# Designing a minibinder for NAD(P)H-dependent oxidoreductase subunit E

A phenylalanine at the end of a helix, with a second in the loop beside it, marks this site on subunit E of an NAD(P)H-dependent oxidoreductase from Acidobacteriota.

Target sequence: MQIEKTKIDEIIMKYGKRKEHLLAMLLDCQEEFYHLPKEALKEISEKTGTPFVKVLSAATFFRAFSLKPVGKYPIHVCMGTACHVKGAPRLLEAFERELGIKLGETTKDSLFSINTVNCLGCCGLAPVVTVGKDVHGKLKQVNVPQILKKYRPKEA

Starting binder, 63 residues long: PSRAEMDEVFPLAWRHFDAIEREAARQADPGDPEAVHRVRYRLFMRIVIEEGVDPDVAERLLN

A model of the two together, with the target as the first chain:
Amino acid sequence: MQIEKTKIDEIIMKYGKRKEHLLAMLLDCQEEFYHLPKEALKEISEKTGTPFVKVLSAATFFRAFSLKPVGKYPIHVCMGTACHVKGAPRLLEAFERELGIKLGETTKDSLFSINTVNCLGCCGLAPVVTVGKDVHGKLKQVNVPQILKKYRPKEA
Amino acid sequence: PSRAEMDEVFPLAWRHFDAIEREAARQADPGDPEAVHRVRYRLFMRIVIEEGVDPDVAERLLN
């Protein structure tokens, strides 16, 4: 969808296209989209007259900004030794299939992202996955659709 | 961070941005993002302290 471009334009116009507010524009974009879309960086560059490489440098200057999408509910699949032995790689694949994305990516609706972590300290719960702040232990591939349904909007 | 906190930190960062980036490019391999970040952090936090800006706000934005 191109709804992002309309919102990006609103954010830029909020600050009068003034390059002195470039970092504030980036923060507003980060809060709106949960990352800095390439389209936002391009629009900011064009509308403020700031070279794109400078916009990109500013976007990477503060770690509060992220160039990669971070979903509203980040999914972290534990790949520690205990979880790996108990099937974490297959569980990761199930999340990728169910969401239609690969490791390190975010869904189109910005609801979920998938990453791995090495150890969550929950050995007795292996395999472990976190979704947002919630910890899900002893997961099987069949549980993946049910878990994800809990975080999806019900009133669409 | 609040709008007031951003109004304190962002103009300072923007004013010094080119100098910090130039110095980071001299001190760190651009292919090593962690090294670049460490130089950016050190240089900007020094300026934050010298200018009397709240370092906690700047730290949350940098890290």

That phenylalanine is the target's F61, and its neighbour is F62. The site also includes nonpolar L23, A24 and L27 and charged D28, K54 and R63. Every structure and binding effect described here is computed, not measured.

Each trial makes one or two swaps in the current lead, the best binder so far, and is judged against it. Swapped residues always belong to the binder.

## Trial 1: A24->V and G31->D

What happens with A24->V in helix 1 and G31->D in a loop?

Result: Predicted affinity is higher, and this design becomes the current lead. The starting binder cannot be placed reliably on the target, and neither V24 nor D31 makes a lasting contact with it, so contacts do not explain the gain.

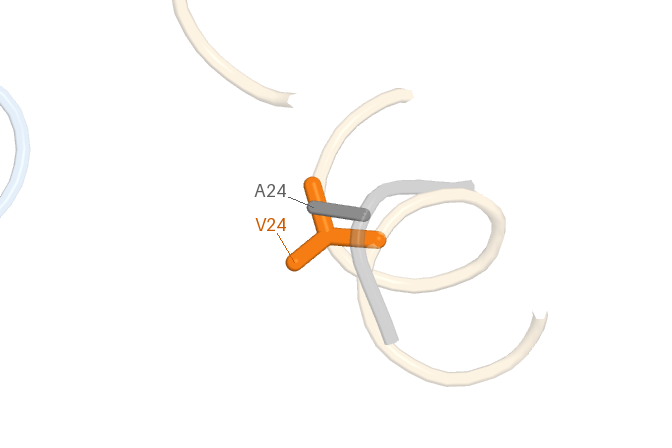
The binder's A24->V has no target residue near enough to draw; close-ups show old side chains in gray, new ones in orange and target residues in blue. Only one of the repeated predictions is pictured each time, with dashes for its possible hydrogen bonds; the text follows the consensus of the predictions, so the two can differ.

## Trial 2: R3->Q and F44->L

How does the binder respond to R3->Q in helix 1 with F44->L in helix 2?

Result: The modelled interaction gets weaker, and the pair is dropped. In the current lead, R3 hydrogen-bonds to target Y15, rests against L27 and forms salt bridges with D28 and E31, while binder F44 lies on target F61 and F62. The variant has no dependable placement. Neutral glutamine cannot form salt bridges, which may matter, but this trial does not separate the swaps.

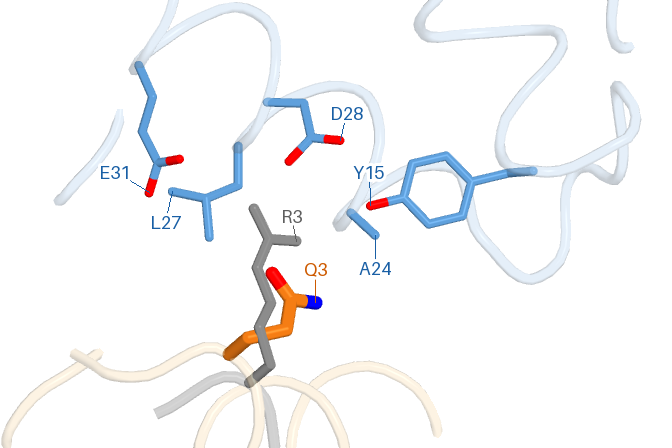
R3->Q is shown with target Y15, L27, D28 and E31.

## Trial 3: M6->I

What does M6->I, in helix 1, do on its own?

Result: Predicted affinity is much higher, and I6 is carried forward. Both side chains sit against target L27, so no new partner accounts for the gain. Isoleucine is branched and less flexible than methionine, and may fit that leucine more snugly.

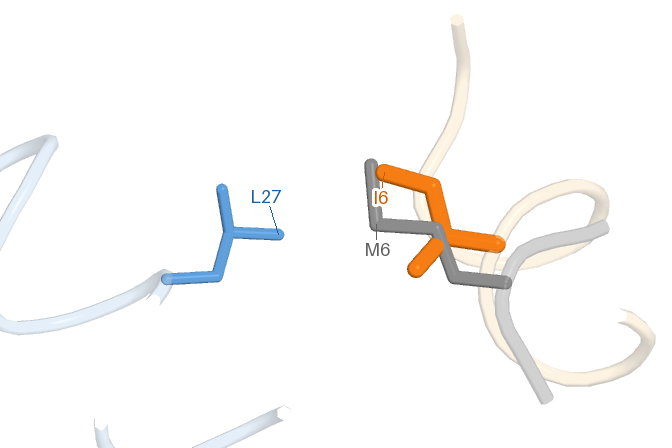
M6->I appears beside target L27.

## Trial 4: R3->H and D18->S

What follows when helix 1 takes both R3->H and D18->S?

Result: The modelled interaction gets far weaker, so the current lead stands. Binder R3 pairs with target D28 and E31, and binder D18 with target K54. Mostly neutral histidine and uncharged serine probably give up those salt bridges, although the variant's position is too uncertain to check.

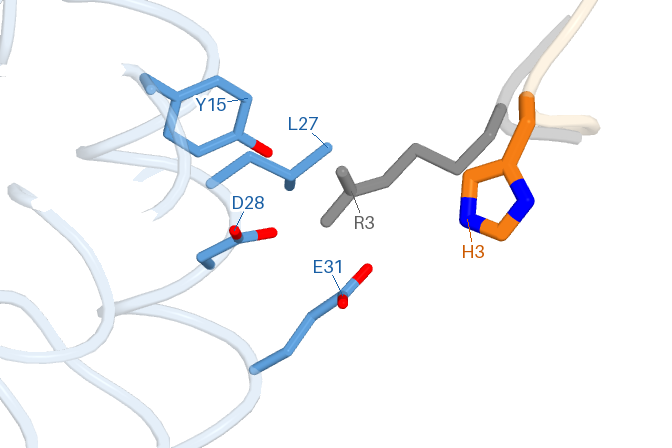
R3->H is laid onto the earlier design's pose, near target Y15, L27, D28 and E31.

## Trial 5: R40->H and N63->D

How do R40->H in helix 2 and N63->D at the chain's end fare?

Result: Predicted affinity is far lower, and neither is kept. Binder R40 hydrogen-bonds to the backbone of target T60 and leans on F61, whereas binder N63 only grazes target R63. No trustworthy arrangement emerges for the variant. Histidine may be too short to reach T60, though the aspartate could also contribute.

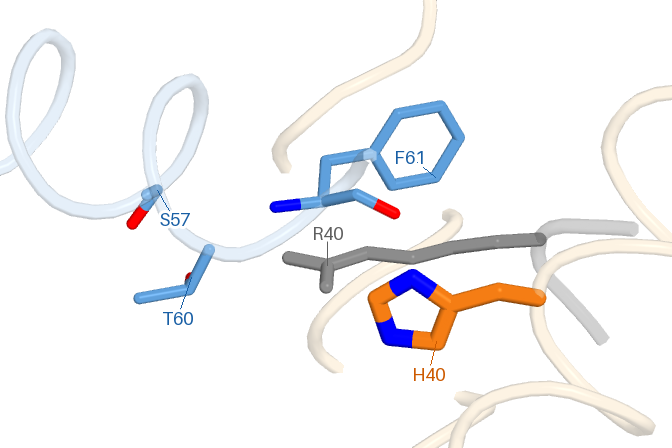
R40->H is drawn with target S57, T60 and F61.

## Trial 6: F44->L and D54->N

What if F44->L is paired with the loop swap D54->N?

Result: The modelled interaction gets stronger, and both swaps join the current lead. Like F44, L44 nestles against target F61 and F62, so that contact needs no aromatic ring. Binder position 54 has no stable target partner before or after.

Elsewhere, binder W14 gains contact with target L23, and binder E21 with target F61. Binder R3 loses its salt bridge to target E31, and binder V9 leaves target F62. The smaller leucine may let the helices settle differently, but neither swap can claim the gain alone. Its presence here suggests that R3->Q is the likelier problem in trial 2.

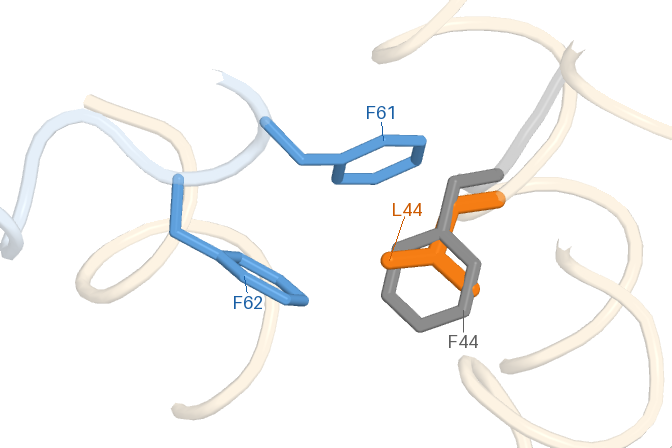
F44->L is shown against target F61 and F62.

## Trial 7: R3->L

What is the effect of R3->L alone?

Result: Predicted affinity is much lower, and arginine stays. Although near the like charge of target K14, R3 hydrogen-bonds to Y15, touches L27 and pairs with D28. With leucine, the binder finds no convincing position. Leucine offers only nonpolar contact, so arginine's polar, charged tip is probably what this patch favors.

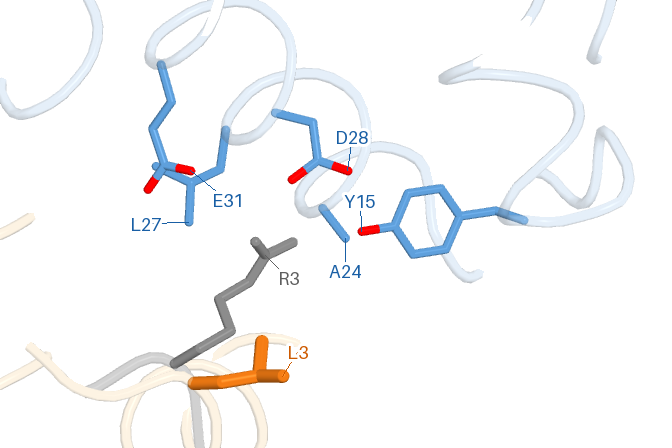
R3->L is overlaid on the earlier design's pose, with target Y15, L27, D28 and E31.

## Trial 8: A13->T and F17->Y

Where do A13->T and F17->Y, both in helix 1, take the design?

Result: The modelled interaction gets much weaker, and both are discarded. Binder A13 meets target F62, and binder F17 fits among target K54, S57, A58 and F61. Each swap adds bulk and a hydroxyl group, so either might crowd a close fit. The variant's own contacts cannot be read with confidence.

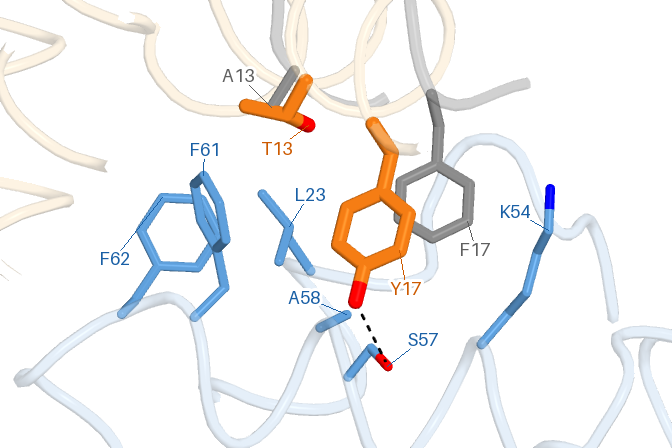
F17->Y and A13->T appear with target L23, K54, S57, A58, F61 and F62.

## Trial 9: R3->I and L61->M

What comes of R3->I together with L61->M in helix 3?

Result: Predicted affinity is far lower, leaving the current lead unchanged. Binder L61 presses on target F62, and its backbone hydrogen-bonds to that of target R63 and A64. The variant has no well-defined placement. Isoleucine lacks arginine's charge, as leucine does in trial 7, which could be explanation enough and leaves the effect of M61 unknown.

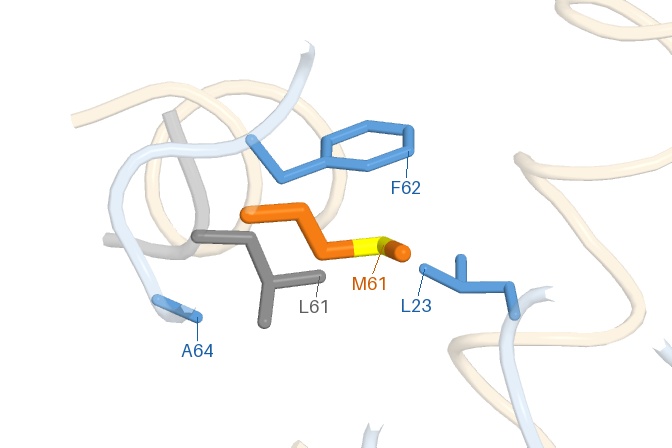
L61->M is drawn beside target L23, F62 and A64.

## Trial 10: L62->I

How does the single swap L62->I in helix 3 compare?

Result: Predicted affinity is about the same, and the current lead keeps L62. Both isomers lie against target F61 and F62 and share a backbone hydrogen bond with R63, which probably explains the tolerance. Binder R3 regains its salt bridge with target E31, while binder W14 stops packing against target K19.

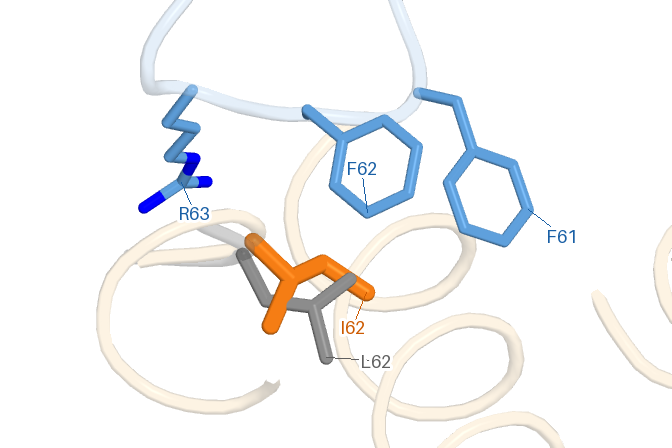
L62->I is shown with target F61, F62 and R63.

## Trial 11: W14->K and L44->A

What do W14->K in helix 1 and L44->A in helix 2 bring?

Result: The modelled interaction gets far weaker, and neither goes forward. Binder W14 spreads across target K19, E20, L22, L23 and K54 and hydrogen-bonds to the K19 backbone, while binder L44 covers target F61 and F62. The variant cannot be positioned reliably. Lysine replaces a broad ring with a positive charge near target lysines, and alanine removes most of leucine's nonpolar surface, so either could be costly.

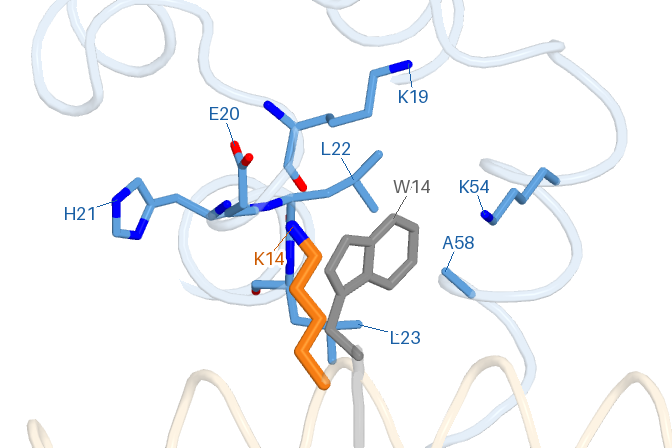
W14->K is placed on the earlier design's pose, among target K19, E20, L22, L23 and K54.

## Trial 12: F10->H and E34->D

How does the design fare with F10->H in helix 1 and E34->D in helix 2?

Result: Predicted affinity is much lower, so the pair is set aside. Binder F10 occupies a nonpolar patch formed by target L23, A24, L27 and F62, and binder E34 forms a salt bridge with target R63. Where the variant sits is unclear. Histidine may be too polar for the patch, or aspartate too short for the bridge.

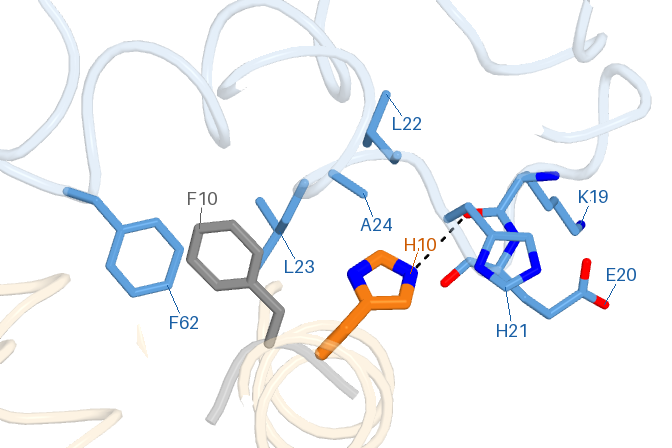
F10->H appears with target residues including L22, L23, A24 and F62.

## Trial 13: E21->R and L62->F

What happens when E21->R in helix 1 accompanies L62->F?

Result: The modelled interaction gets much weaker, and the current lead holds. Binder position 21 still touches target F61. The new phenylalanine keeps contact with target F62 but loses both F61 and the backbone hydrogen bond to R63.

Binder F17 gains target F62, and binder R40 gains a hydrogen bond to the target's F61 backbone but comes near its positive R63. Binder R3, F10 and W14 lose packing against target L27, F62 and K19, respectively. The bulkier ring may shift the whole interface, though the charge reversal could share the blame.

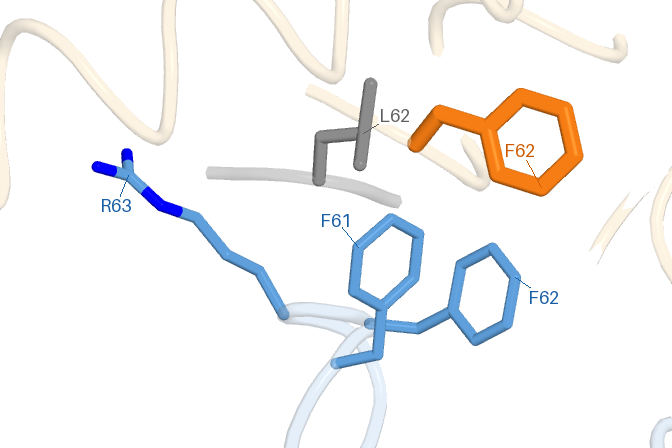
The binder's L62->F is drawn with target F61, F62 and R63.

## Trial 14: I20->T and L62->F

What if L62->F comes with I20->T in helix 1?

Result: Predicted affinity is far lower, and both swaps are dropped. Binder I20 and L62 both touch target F61 in the current lead, while the variant lacks a credible placement. Threonine offers that ring less nonpolar surface. Two losses involving L62->F cast suspicion on it, but neither isolates it.

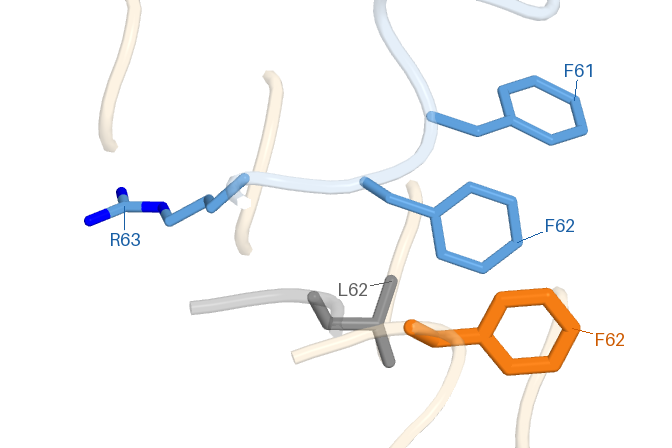
L62->F in this variant is shown beside target F61, F62 and R63.

## Trial 15: P11->E and R60->A

What follows from P11->E in helix 1 and R60->A in helix 3?

Result: Predicted affinity is higher, and both swaps are carried forward. Neither P11 nor E11 has a persistent target contact, and A60 gives up the faint touch of R60 on target A64. The contacts therefore explain little. Replacing proline may steady helix 1, and alanine suits helices, but both ideas are inferences.

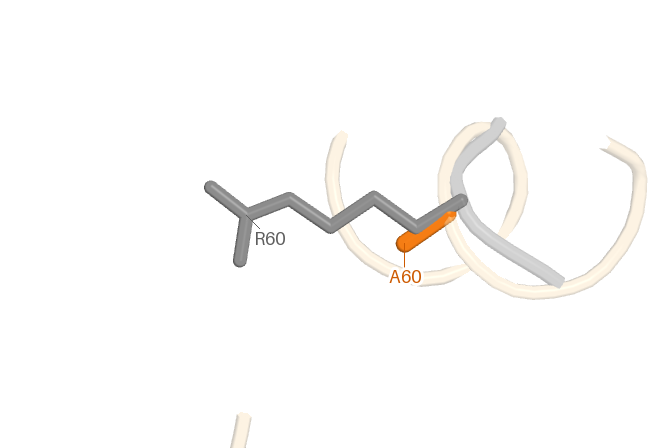
R60->A is shown with no target residue close enough to draw.

## Trial 16: R40->Y

What does R40->Y in helix 2 do by itself?

Result: The modelled interaction gets far weaker, and R40 remains. Tyrosine still lies against target F61, but the hydrogen bond to the T60 backbone disappears. Binder E21 gains a hydrogen bond to target S57, evidently without compensating. Arginine's long reach to the target backbone appears to matter beyond simply covering F61.

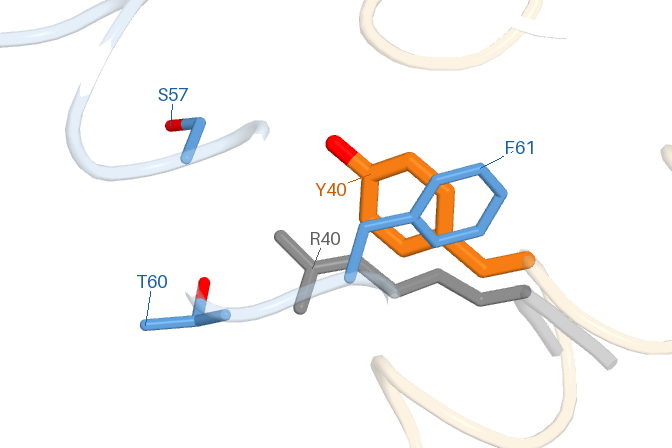
R40->Y appears with target S57, T60 and F61.

## Trial 17: D7->P and F10->I

How does the binder respond to D7->P and F10->I in helix 1?

Result: Predicted affinity is much lower, and neither is adopted. Binder D7 only brushes target A24, and P7 has no regular partner. I10 retains target L23, A24, L27 and F62 but misses F65, which F10 reaches in the current lead.

Binder R3 loses its hold on target Y15, L27 and D28, while binder E21 gains a hydrogen bond to target S57. Proline may distort the start of the helix and dislodge R3, and isoleucine may underfill the nonpolar patch.

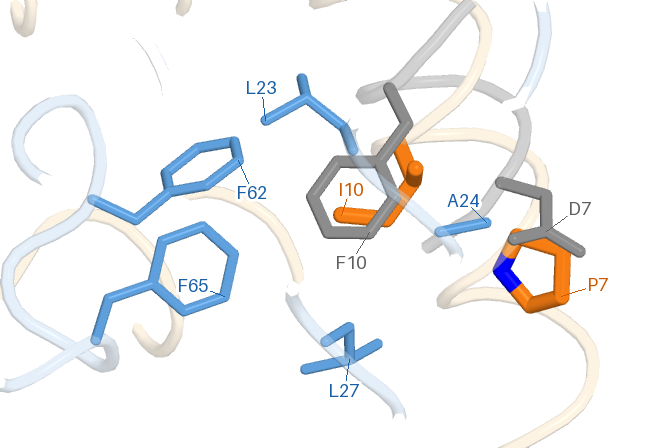
F10->I and D7->P are drawn with target L23, A24, L27, F62 and F65.

## Trial 18: D18->E and R40->K

What is the effect of the charge-preserving swaps D18->E and R40->K?

Result: The modelled interaction gets much weaker, and the current lead is retained. Binder E18 keeps the salt bridge to target K54. Binder K40 touches target F61 but lacks the hydrogen bond to the T60 backbone.

Binder R3 gains packing against target Y15 and A24 and a salt bridge to E31, while binder F10 loses target A24, L27 and F62. The missing T60 bond echoes trial 16, suggesting that charge alone is insufficient at position 40, although the longer E18 may also move helix 1.

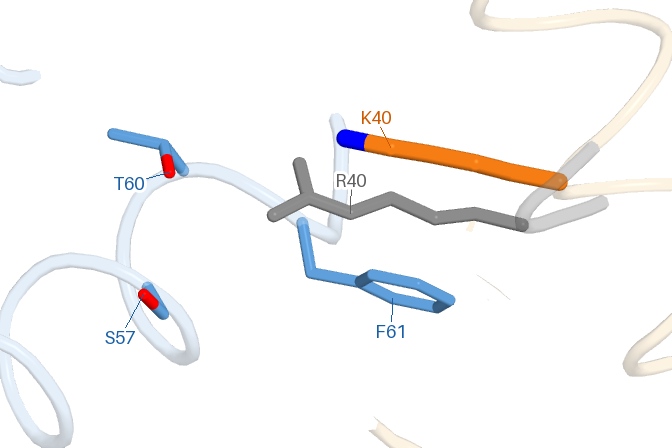
R40->K is shown with target S57, T60 and F61.

## The final design

The best design overall comes from trial 15 and carries M6->I, P11->E, A24->V, G31->D, F44->L, D54->N and R60->A. Its predicted affinity is far higher than the starting binder's, and its interface is modelled with confidence.

Final sequence: PSRAEIDEVFELAWRHFDAIEREVARQADPDDPEAVHRVRYRLLMRIVIEEGVNPDVAEALLN

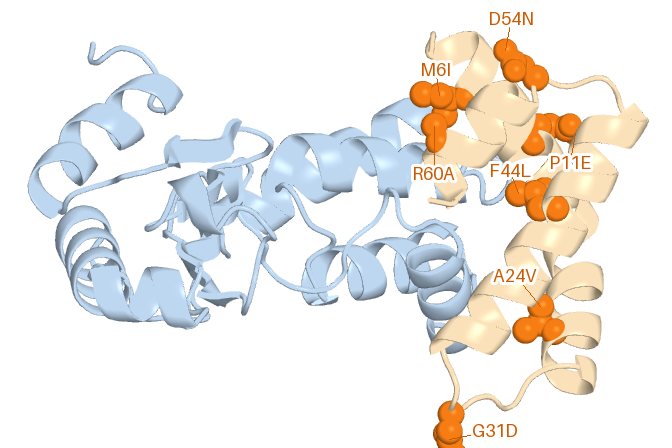
The whole final complex shows the target in pale blue and the binder in pale orange, with side chains that differ from the start as orange spheres.

## What this target wants from a binder

The predictions favor nonpolar cover for target F61 and F62, supplied by binder A13, F17, I20, L44, L61 and L62. Leucine serves at position 44, and leucine or isoleucine at 62. Along helix 1, they favor isoleucine over methionine at 6, against target L27, and retain the aromatic F10 and W14 around target L23.

Polar contacts surround this core. Single swaps support arginine at binder position 3, facing target Y15 and D28, and at 40, reaching the target's T60 backbone. In the final model, acidic binder D18 and E34 pair with target K54 and R63, and the end of helix 3 bonds backbone to backbone with target R63 and A64.

The predictions argue most directly against replacing either arginine. Less certainly, because the evidence comes from paired swaps, they disfavor proline at binder position 7, extra bulk at 13, 17 or 62, and smaller or more polar replacements for F10, W14, I20 and L44.